Client: The target is a DUF305 domain-containing protein from Comamonadaceae.

Target sequence: MKGAGMDQSMPHGKMDMKAMMKENNDKMASAPMSGNPDVDFAQMMRVHHQGAIDMAQAQLRDGKDPKMLKMAKDIVAAQKKEIAELDAFLARSGKTPAAPTK

Starting minibinder: MISRALMRFWIDANRRAERAFSIALDDDASDDDKDAAERELEELIREVDRLRGDPFGRSEVRWLRFQLAYARQYRRSA

Predicted complex (target, then binder):
Amino acid sequence: MKGAGMDQSMPHGKMDMKAMMKENNDKMASAPMSGNPDVDFAQMMRVHHQGAIDMAQAQLRDGKDPKMLKMAKDIVAAQKKEIAELDAFLARSGKTPAAPTK
Amino acid sequence: MISRALMRFWIDANRRAERAFSIALDDDASDDDKDAAERELEELIREVDRLRGDPFGRSEVRWLRFQLAYARQYRRSA
């Protein structure tokens, strides 16, 4: 008879934020190397942007400060727009081999 | 058109931000360490602000400002 419903896992606010940043940075550092610097950068930036969205959404779920909630909403909106642009670029570039000149 | 230098800059900036953010949220860190962490986040904001003419630079400044604000709010409530 555990779980009085009060001691659920705390919102993963601060602990989740640190862990999410670490994991996202690790993913950025290990992004696949296609040999095309524009593709490699776009993949890295997509990973970065998704991590920032995830963390901003955690703030929207856990946070109460109106200023911080506003900042988090603006981050989500801006980063989603840029992901769409990165995805469009990757879709076109993904059909081109990394070393087309040789 | 992106260079490998710019890619390395973003990786380094995110690693520095992560360390500073982690220290600022560390209850065992001294006030001096937390102050230095906030100064590092402010310094990162200045470095990235030079890229503000680029869309990624503006988004990154917004993201770094959020991290700094989050850390300062956490310290005040700790």

All structures and outcomes here are model predictions, untested by experiment.

What comes of the first step, S3M in the binder's first helix with W63F in its third?

Consultant: The pair is predicted to be beneficial and becomes the running best. S3 has no steady contact, whereas M3 lies against the target's P37 and F41. F63 keeps the tryptophan's contacts with target A52 and M55 and trades I75 for H48. Added nonpolar contact or a better-fitting ring could be responsible.

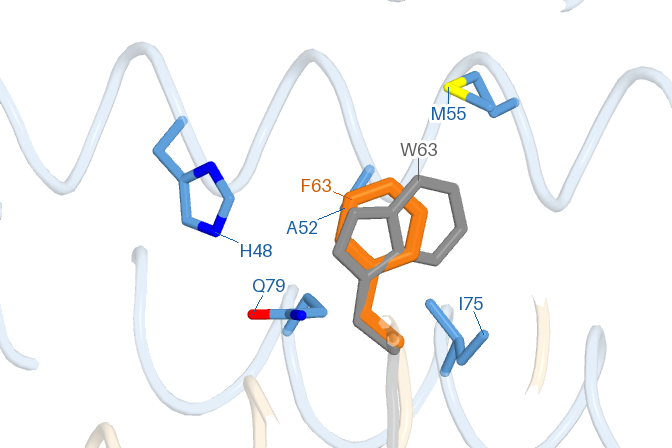
W63F, with the old side chain gray, the new one orange, and target H48, A52, M55, I75 and Q79 blue. Here and below, any dashes link polar atoms that lie close in one sampled model; the text follows the consensus of the predictions, so the two can differ.

Client: What about L6W in the first helix with F56K in the loop before the third?

Consultant: That design is inferior by the score and is dropped. W6 touches target F41, as leucine does. F56 reaches target F41, M45, H49, E82 and L86, but lysine retains only F41, and binder W10 loses target M45. A flexible, charged chain probably covers this largely nonpolar patch poorly.

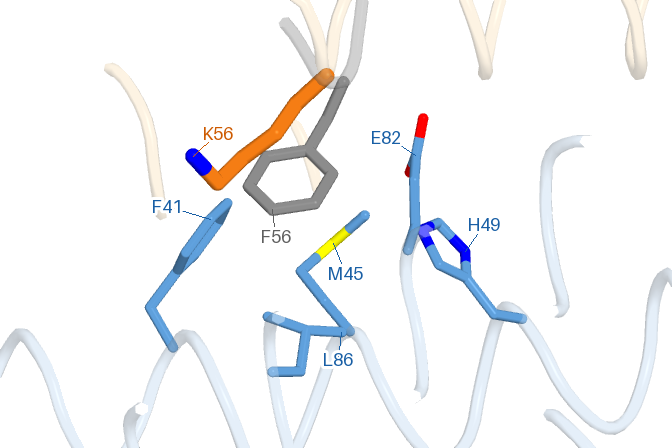
F56K beside target F41, M45, H49, E82 and L86.

Client: And Y70F with Q73K, both in the third helix?

Consultant: This step is predicted to be neutral, so the running best stays. Without its hydroxyl, the ring at 70 keeps target M17 and M68 and exchanges Q59 for K14. K73 rests against target D65, which glutamine only grazes, without an overall gain.

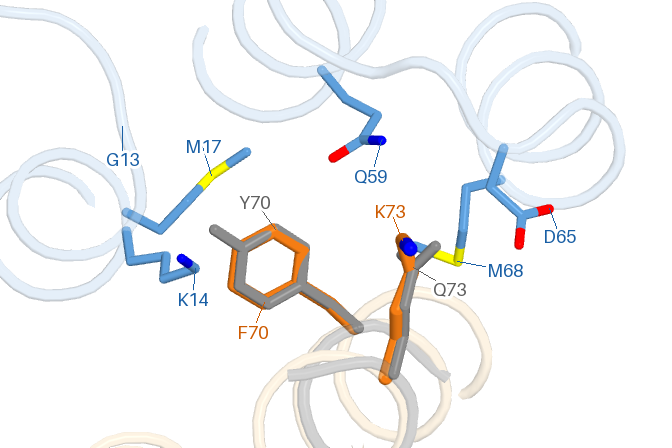
Y70F and Q73K near target K14, M17, Q59, D65 and M68.

Client: How does E18D, in the first helix, fare with F56N?

Consultant: The combination is predicted to be deleterious and is set aside. The shorter D18 keeps target M21 but loses K22 and the hydrogen bond to N25. N56 touches target M45 and hydrogen-bonds to H49, giving up F41, E82 and L86. Binder Q67 also loses target M21. Either mutation could carry the cost.

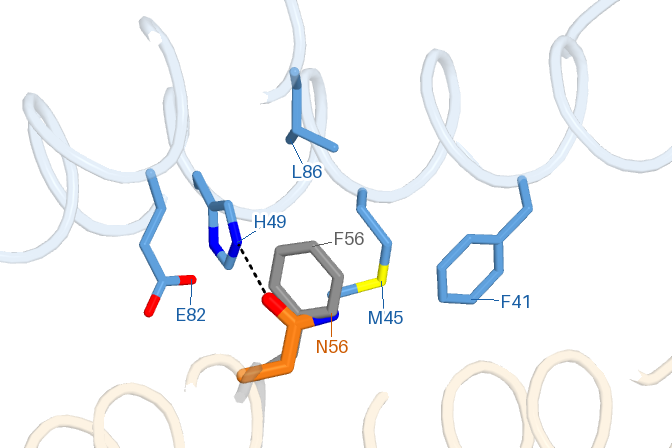
F56N with target F41, M45, H49, E82 and L86.

Client: Suppose R15K, in the first helix, accompanies F56K?

Consultant: By the score it is inferior, and neither is kept. R15 forms a salt bridge with target D26, while K15 merely brushes N25. K56 holds only target F41 and M45. Both designs with F56K fall behind, which suggests the ring matters, though neither isolates it.

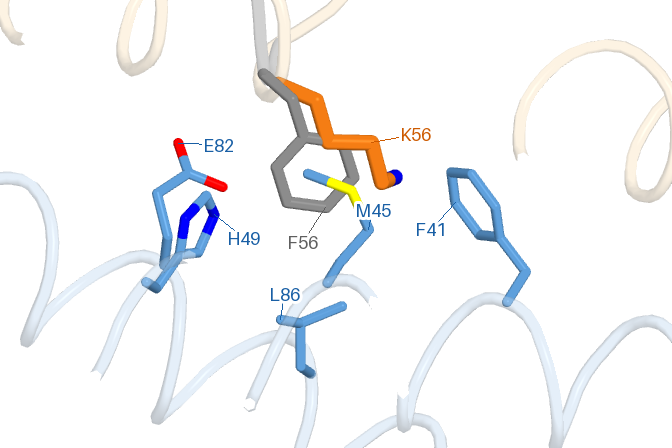
F56K among target F41, M45, H49, E82 and L86.

Client: What do L25M, late in the first helix, and Y70T do?

Consultant: Together they are predicted to be deleterious and are discarded. M25 keeps target K18 and adds M15, but the small T70 loses target Q59 and scarcely reaches M17 and M68. Elsewhere, binder F21 and F66 gain contacts, while F56 loses target H49 and Y74 loses target K14. Threonine may be too short to replace the ring.

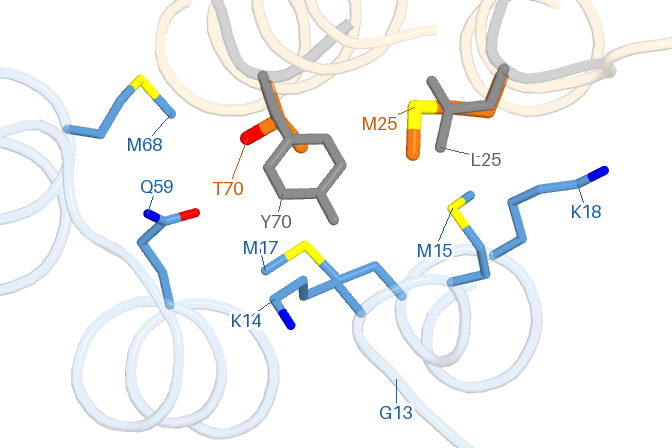
Y70T and L25M with target M15, M17, K18, Q59 and M68.

Client: What happens with E60L and Q67V in the third helix?

Consultant: The result is superior by the score and becomes the running best. E60's hydrogen bond to target H48 disappears, and L60 and V67 only skim target H48 and M21, respectively. However, binder N14 now hydrogen-bonds to H48, binder W10 leans on it, and binder F21 gains target K18. W10 loses target F41, and F56 loses target H49. The benefit may come from this rearrangement around the histidine, but neither mutation can be credited alone.

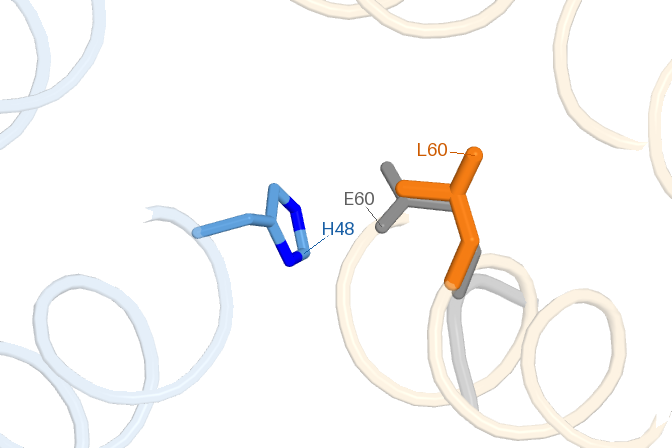
E60L next to target H48.

Client: How about R4Y and S22N, toward opposite ends of the first helix?

Consultant: The prediction is neutral, and neither is carried forward. R4 hardly meets target P37 here, whereas Y4 sits against M33, P37 and D40 and hydrogen-bonds to D40 and the G35 backbone. N22 makes firmer contact with target K18. More contacts need not make a better design.

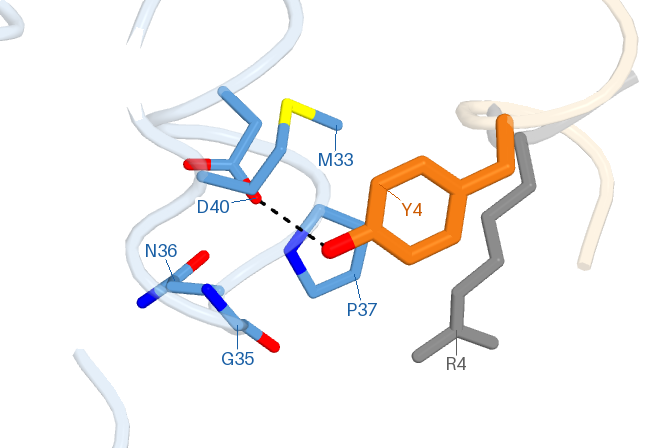
R4Y with target M33, G35, N36, P37 and D40.

Client: And M1S, at the binder's N-terminus, with S22N?

Consultant: This pair is predicted to be beneficial, and both join the running best. Before and after, position 1 only grazes target P37, and position 22 only grazes target K18. Binder I11 gains target A29, but the contacts at the mutated sites do not explain the improvement.

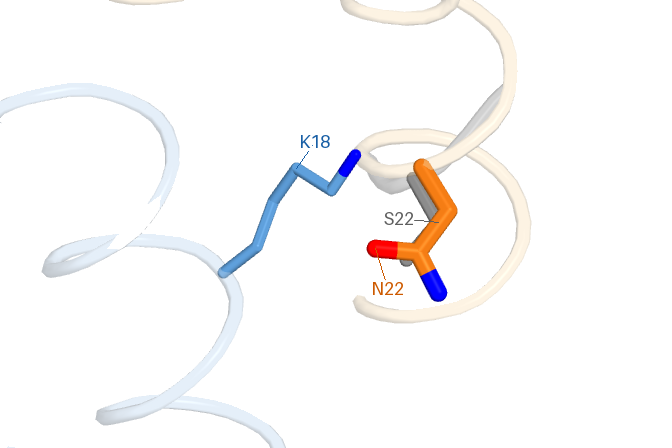
S22N beside target K18.

Client: What follows from S59V and Y74F in the third helix?

Consultant: They give a design inferior by the score, so the running best stands. S59 hydrogen-bonds to target E82 and has a backbone hydrogen bond with Q79. Valine touches target H49 and E82 but makes neither bond. F74 stays against target K14 without tyrosine's hydrogen bond, and binder R62 loses target D74. Each mutation removes a hydroxyl, and either loss might matter.

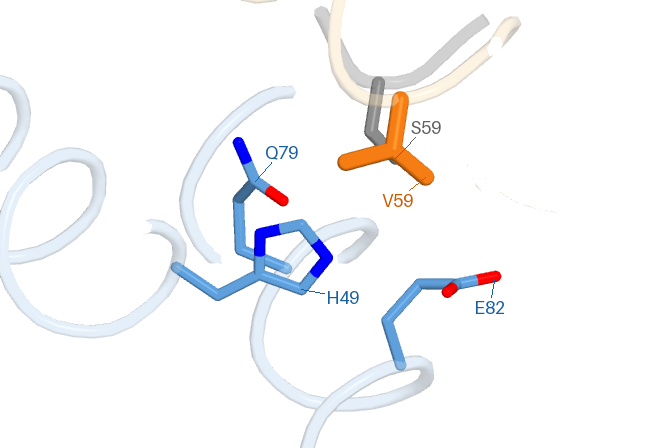
S59V with target H49, Q79 and E82.

Client: What is the effect of N22E with the loop mutation D54I?

Consultant: It is predicted to be neutral, and the running best is unchanged. E22 only skims target K18 and K22, forming no salt bridge despite the opposite charges. D54 brushes target F41, while I54 has no steady partner. Binder P55 gains target F41 as V67 loses target M21. Both mutated positions appear peripheral.

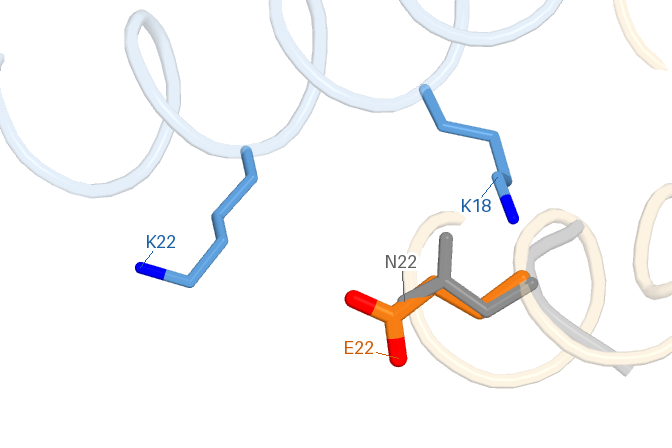
N22E near target K18 and K22.

Client: How does F56L do alongside F66L in the third helix?

Consultant: The score marks it inferior, and both phenylalanines stay. L56 keeps target F41 and M45 but misses E82 and L86. F66 spans target M55, Q59, M68, M71 and I75, while L66 keeps M71 and I75 and adds A56. Leucine is hydrophobic too, so reach and shape probably count at one or both sites.

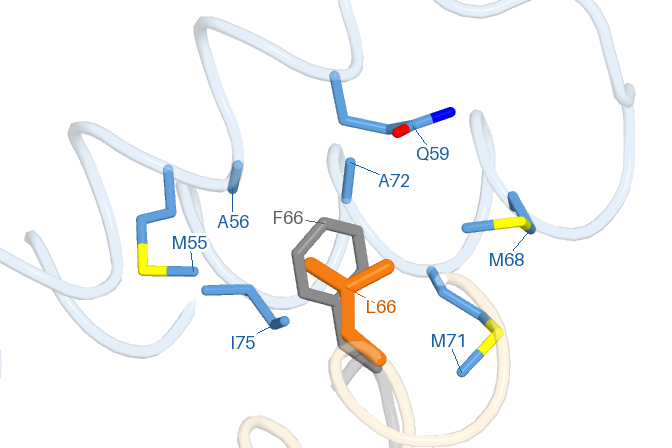
F66L among target M55, A56, Q59, M68, M71 and I75.

Client: What about S1W with R65V in the third helix?

Consultant: That step is predicted to be strongly deleterious and is not kept. W1 loses serine's faint contact with target P37, and position 65 just brushes target M71 either way. The contacts do not explain so large a drop. Valine's low helix propensity might contribute, but that is conjecture.

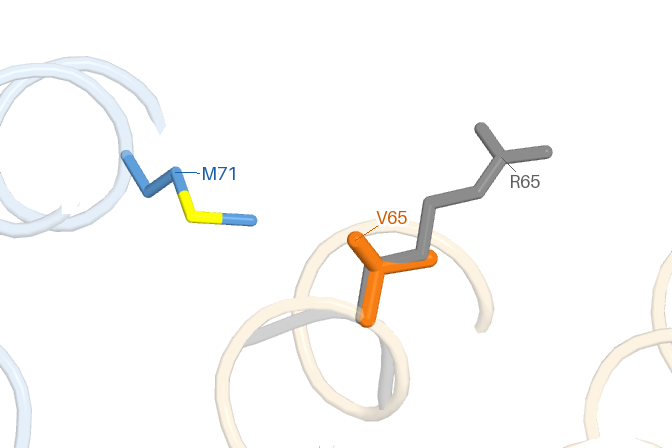
R65V next to target M71.

Client: And F56L with F66E?

Consultant: It is far inferior by the score and is rejected. L56 again holds only target F41 and M45, and E66 only target I75. Binder S59 and R62 lose packing with target Q79 and D74, respectively, although L25 gains a backbone hydrogen bond with target K14. This design differs from the double leucine one only at 66, so the steeper fall points to glutamate, presumably because its charge is poorly accommodated among methionines.

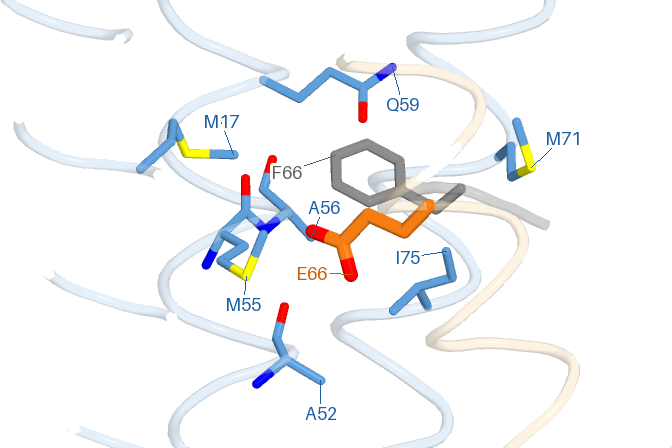
F66E with target M55, A56, Q59, M71 and I75.

Client: How do S59L and R62L, a helical turn apart, turn out?

Consultant: They are predicted to be deleterious, leaving the running best in place. Like valine, L59 touches target H49 and E82 but forfeits the hydrogen bonds with Q79 and E82. L62 keeps target I75 and loses D74, whose negative charge suits arginine. This stretch seems to prefer polar partners.

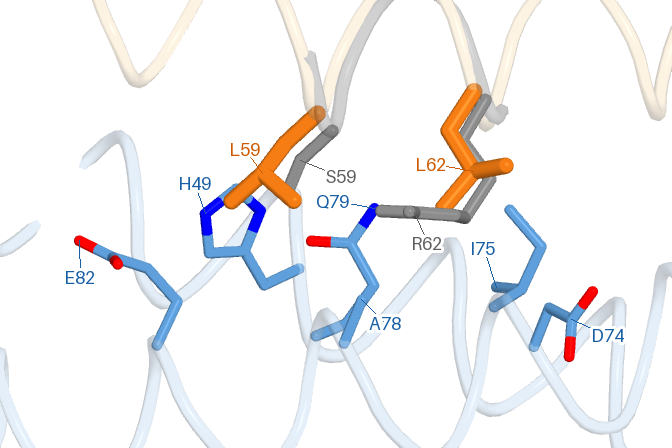
S59L and R62L near target H49, D74, I75, Q79 and E82.

Client: What does R4V with S59E give?

Consultant: The design is inferior by the score and is dropped. In the current running best, R4 forms a salt bridge with target D40, whereas V4 only grazes P37. E59 keeps the backbone hydrogen bond with target Q79 but puts a negative charge beside E82, where serine donates a hydrogen bond. Repulsion and the lost bridge are both plausible causes.

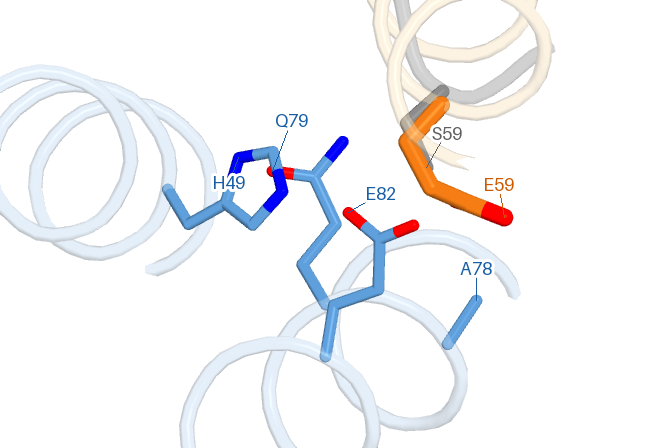
S59E beside target H49, A78, Q79 and E82.

Client: And R65K with F66A?

Consultant: The pair is predicted to be deleterious and is not adopted. K65, like arginine, hardly meets target M71. A66 loses target M55 and Q59 and barely reaches M68, M71 and I75. Binder N22 gains contact with target K18, and L25 a backbone hydrogen bond with target K14, but these apparently cannot offset the uncovered hydrophobic patch.

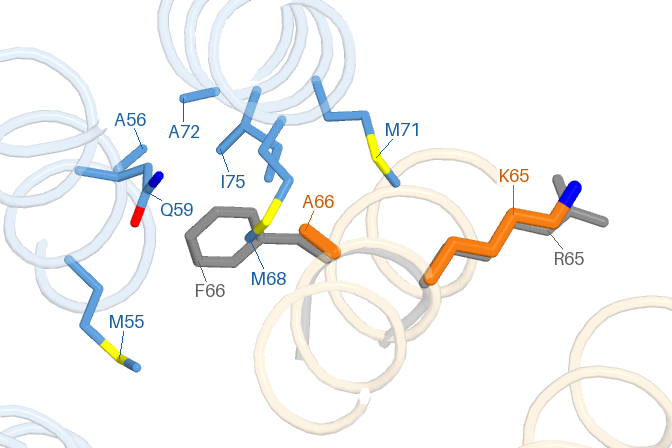
F66A and R65K with target M55, Q59, M68, M71 and I75.

Client: Which design is best overall?

Consultant: The one carrying M1S, S3M, S22N, E60L, W63F and Q67V. It is far superior to the start by the score, and its interface is predicted with confidence.

Final sequence: SIMRALMRFWIDANRRAERAFNIALDDDASDDDKDAAERELEELIREVDRLRGDPFGRSLVRFLRFVLAYARQYRRSA

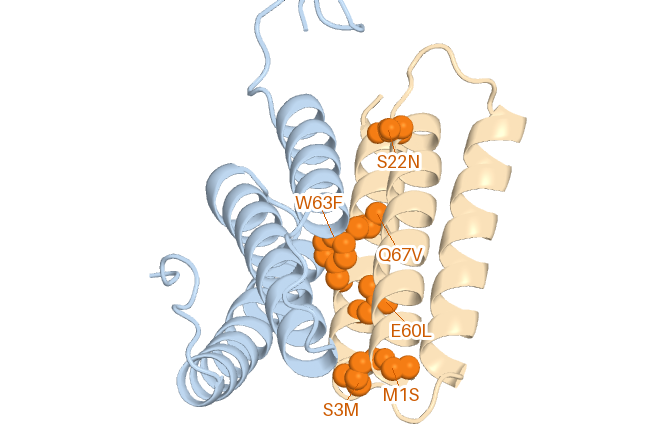
The whole final complex, with the target pale blue, the binder pale orange and side chains that differ from the start as orange spheres.

Client: What does this target want from a binder?

Consultant: The predictions favor large nonpolar side chains over its methionine-rich surface. Binder F56 covers target F41, M45 and L86, and binder F66 covers target M55, M68, M71 and I75. Every design replacing either ring is inferior, though always with a second mutation present. Position 70 appears to suit an aromatic ring against target M17 and M68. Binder M3, F63, L60 and V67 arrive in favorable pairs, while M7, W10 and F21 supply further packing but are never varied.

Around that core, the predictions favor matched polar partners: a small hydrogen-bond donor at binder 59 for target E82, glutamate at 18 for target N25, tyrosine at 74 for target K14, and arginines at 4, 15 and 62 near target D40, D26 and D74, though tyrosine also seems tolerated at 4. These preferences are inferred from paired mutations. The predictions argue against small or charged replacements for the central rings, especially glutamate at 66, against nonpolar or acidic residues at 59, and against combining S1W with R65V.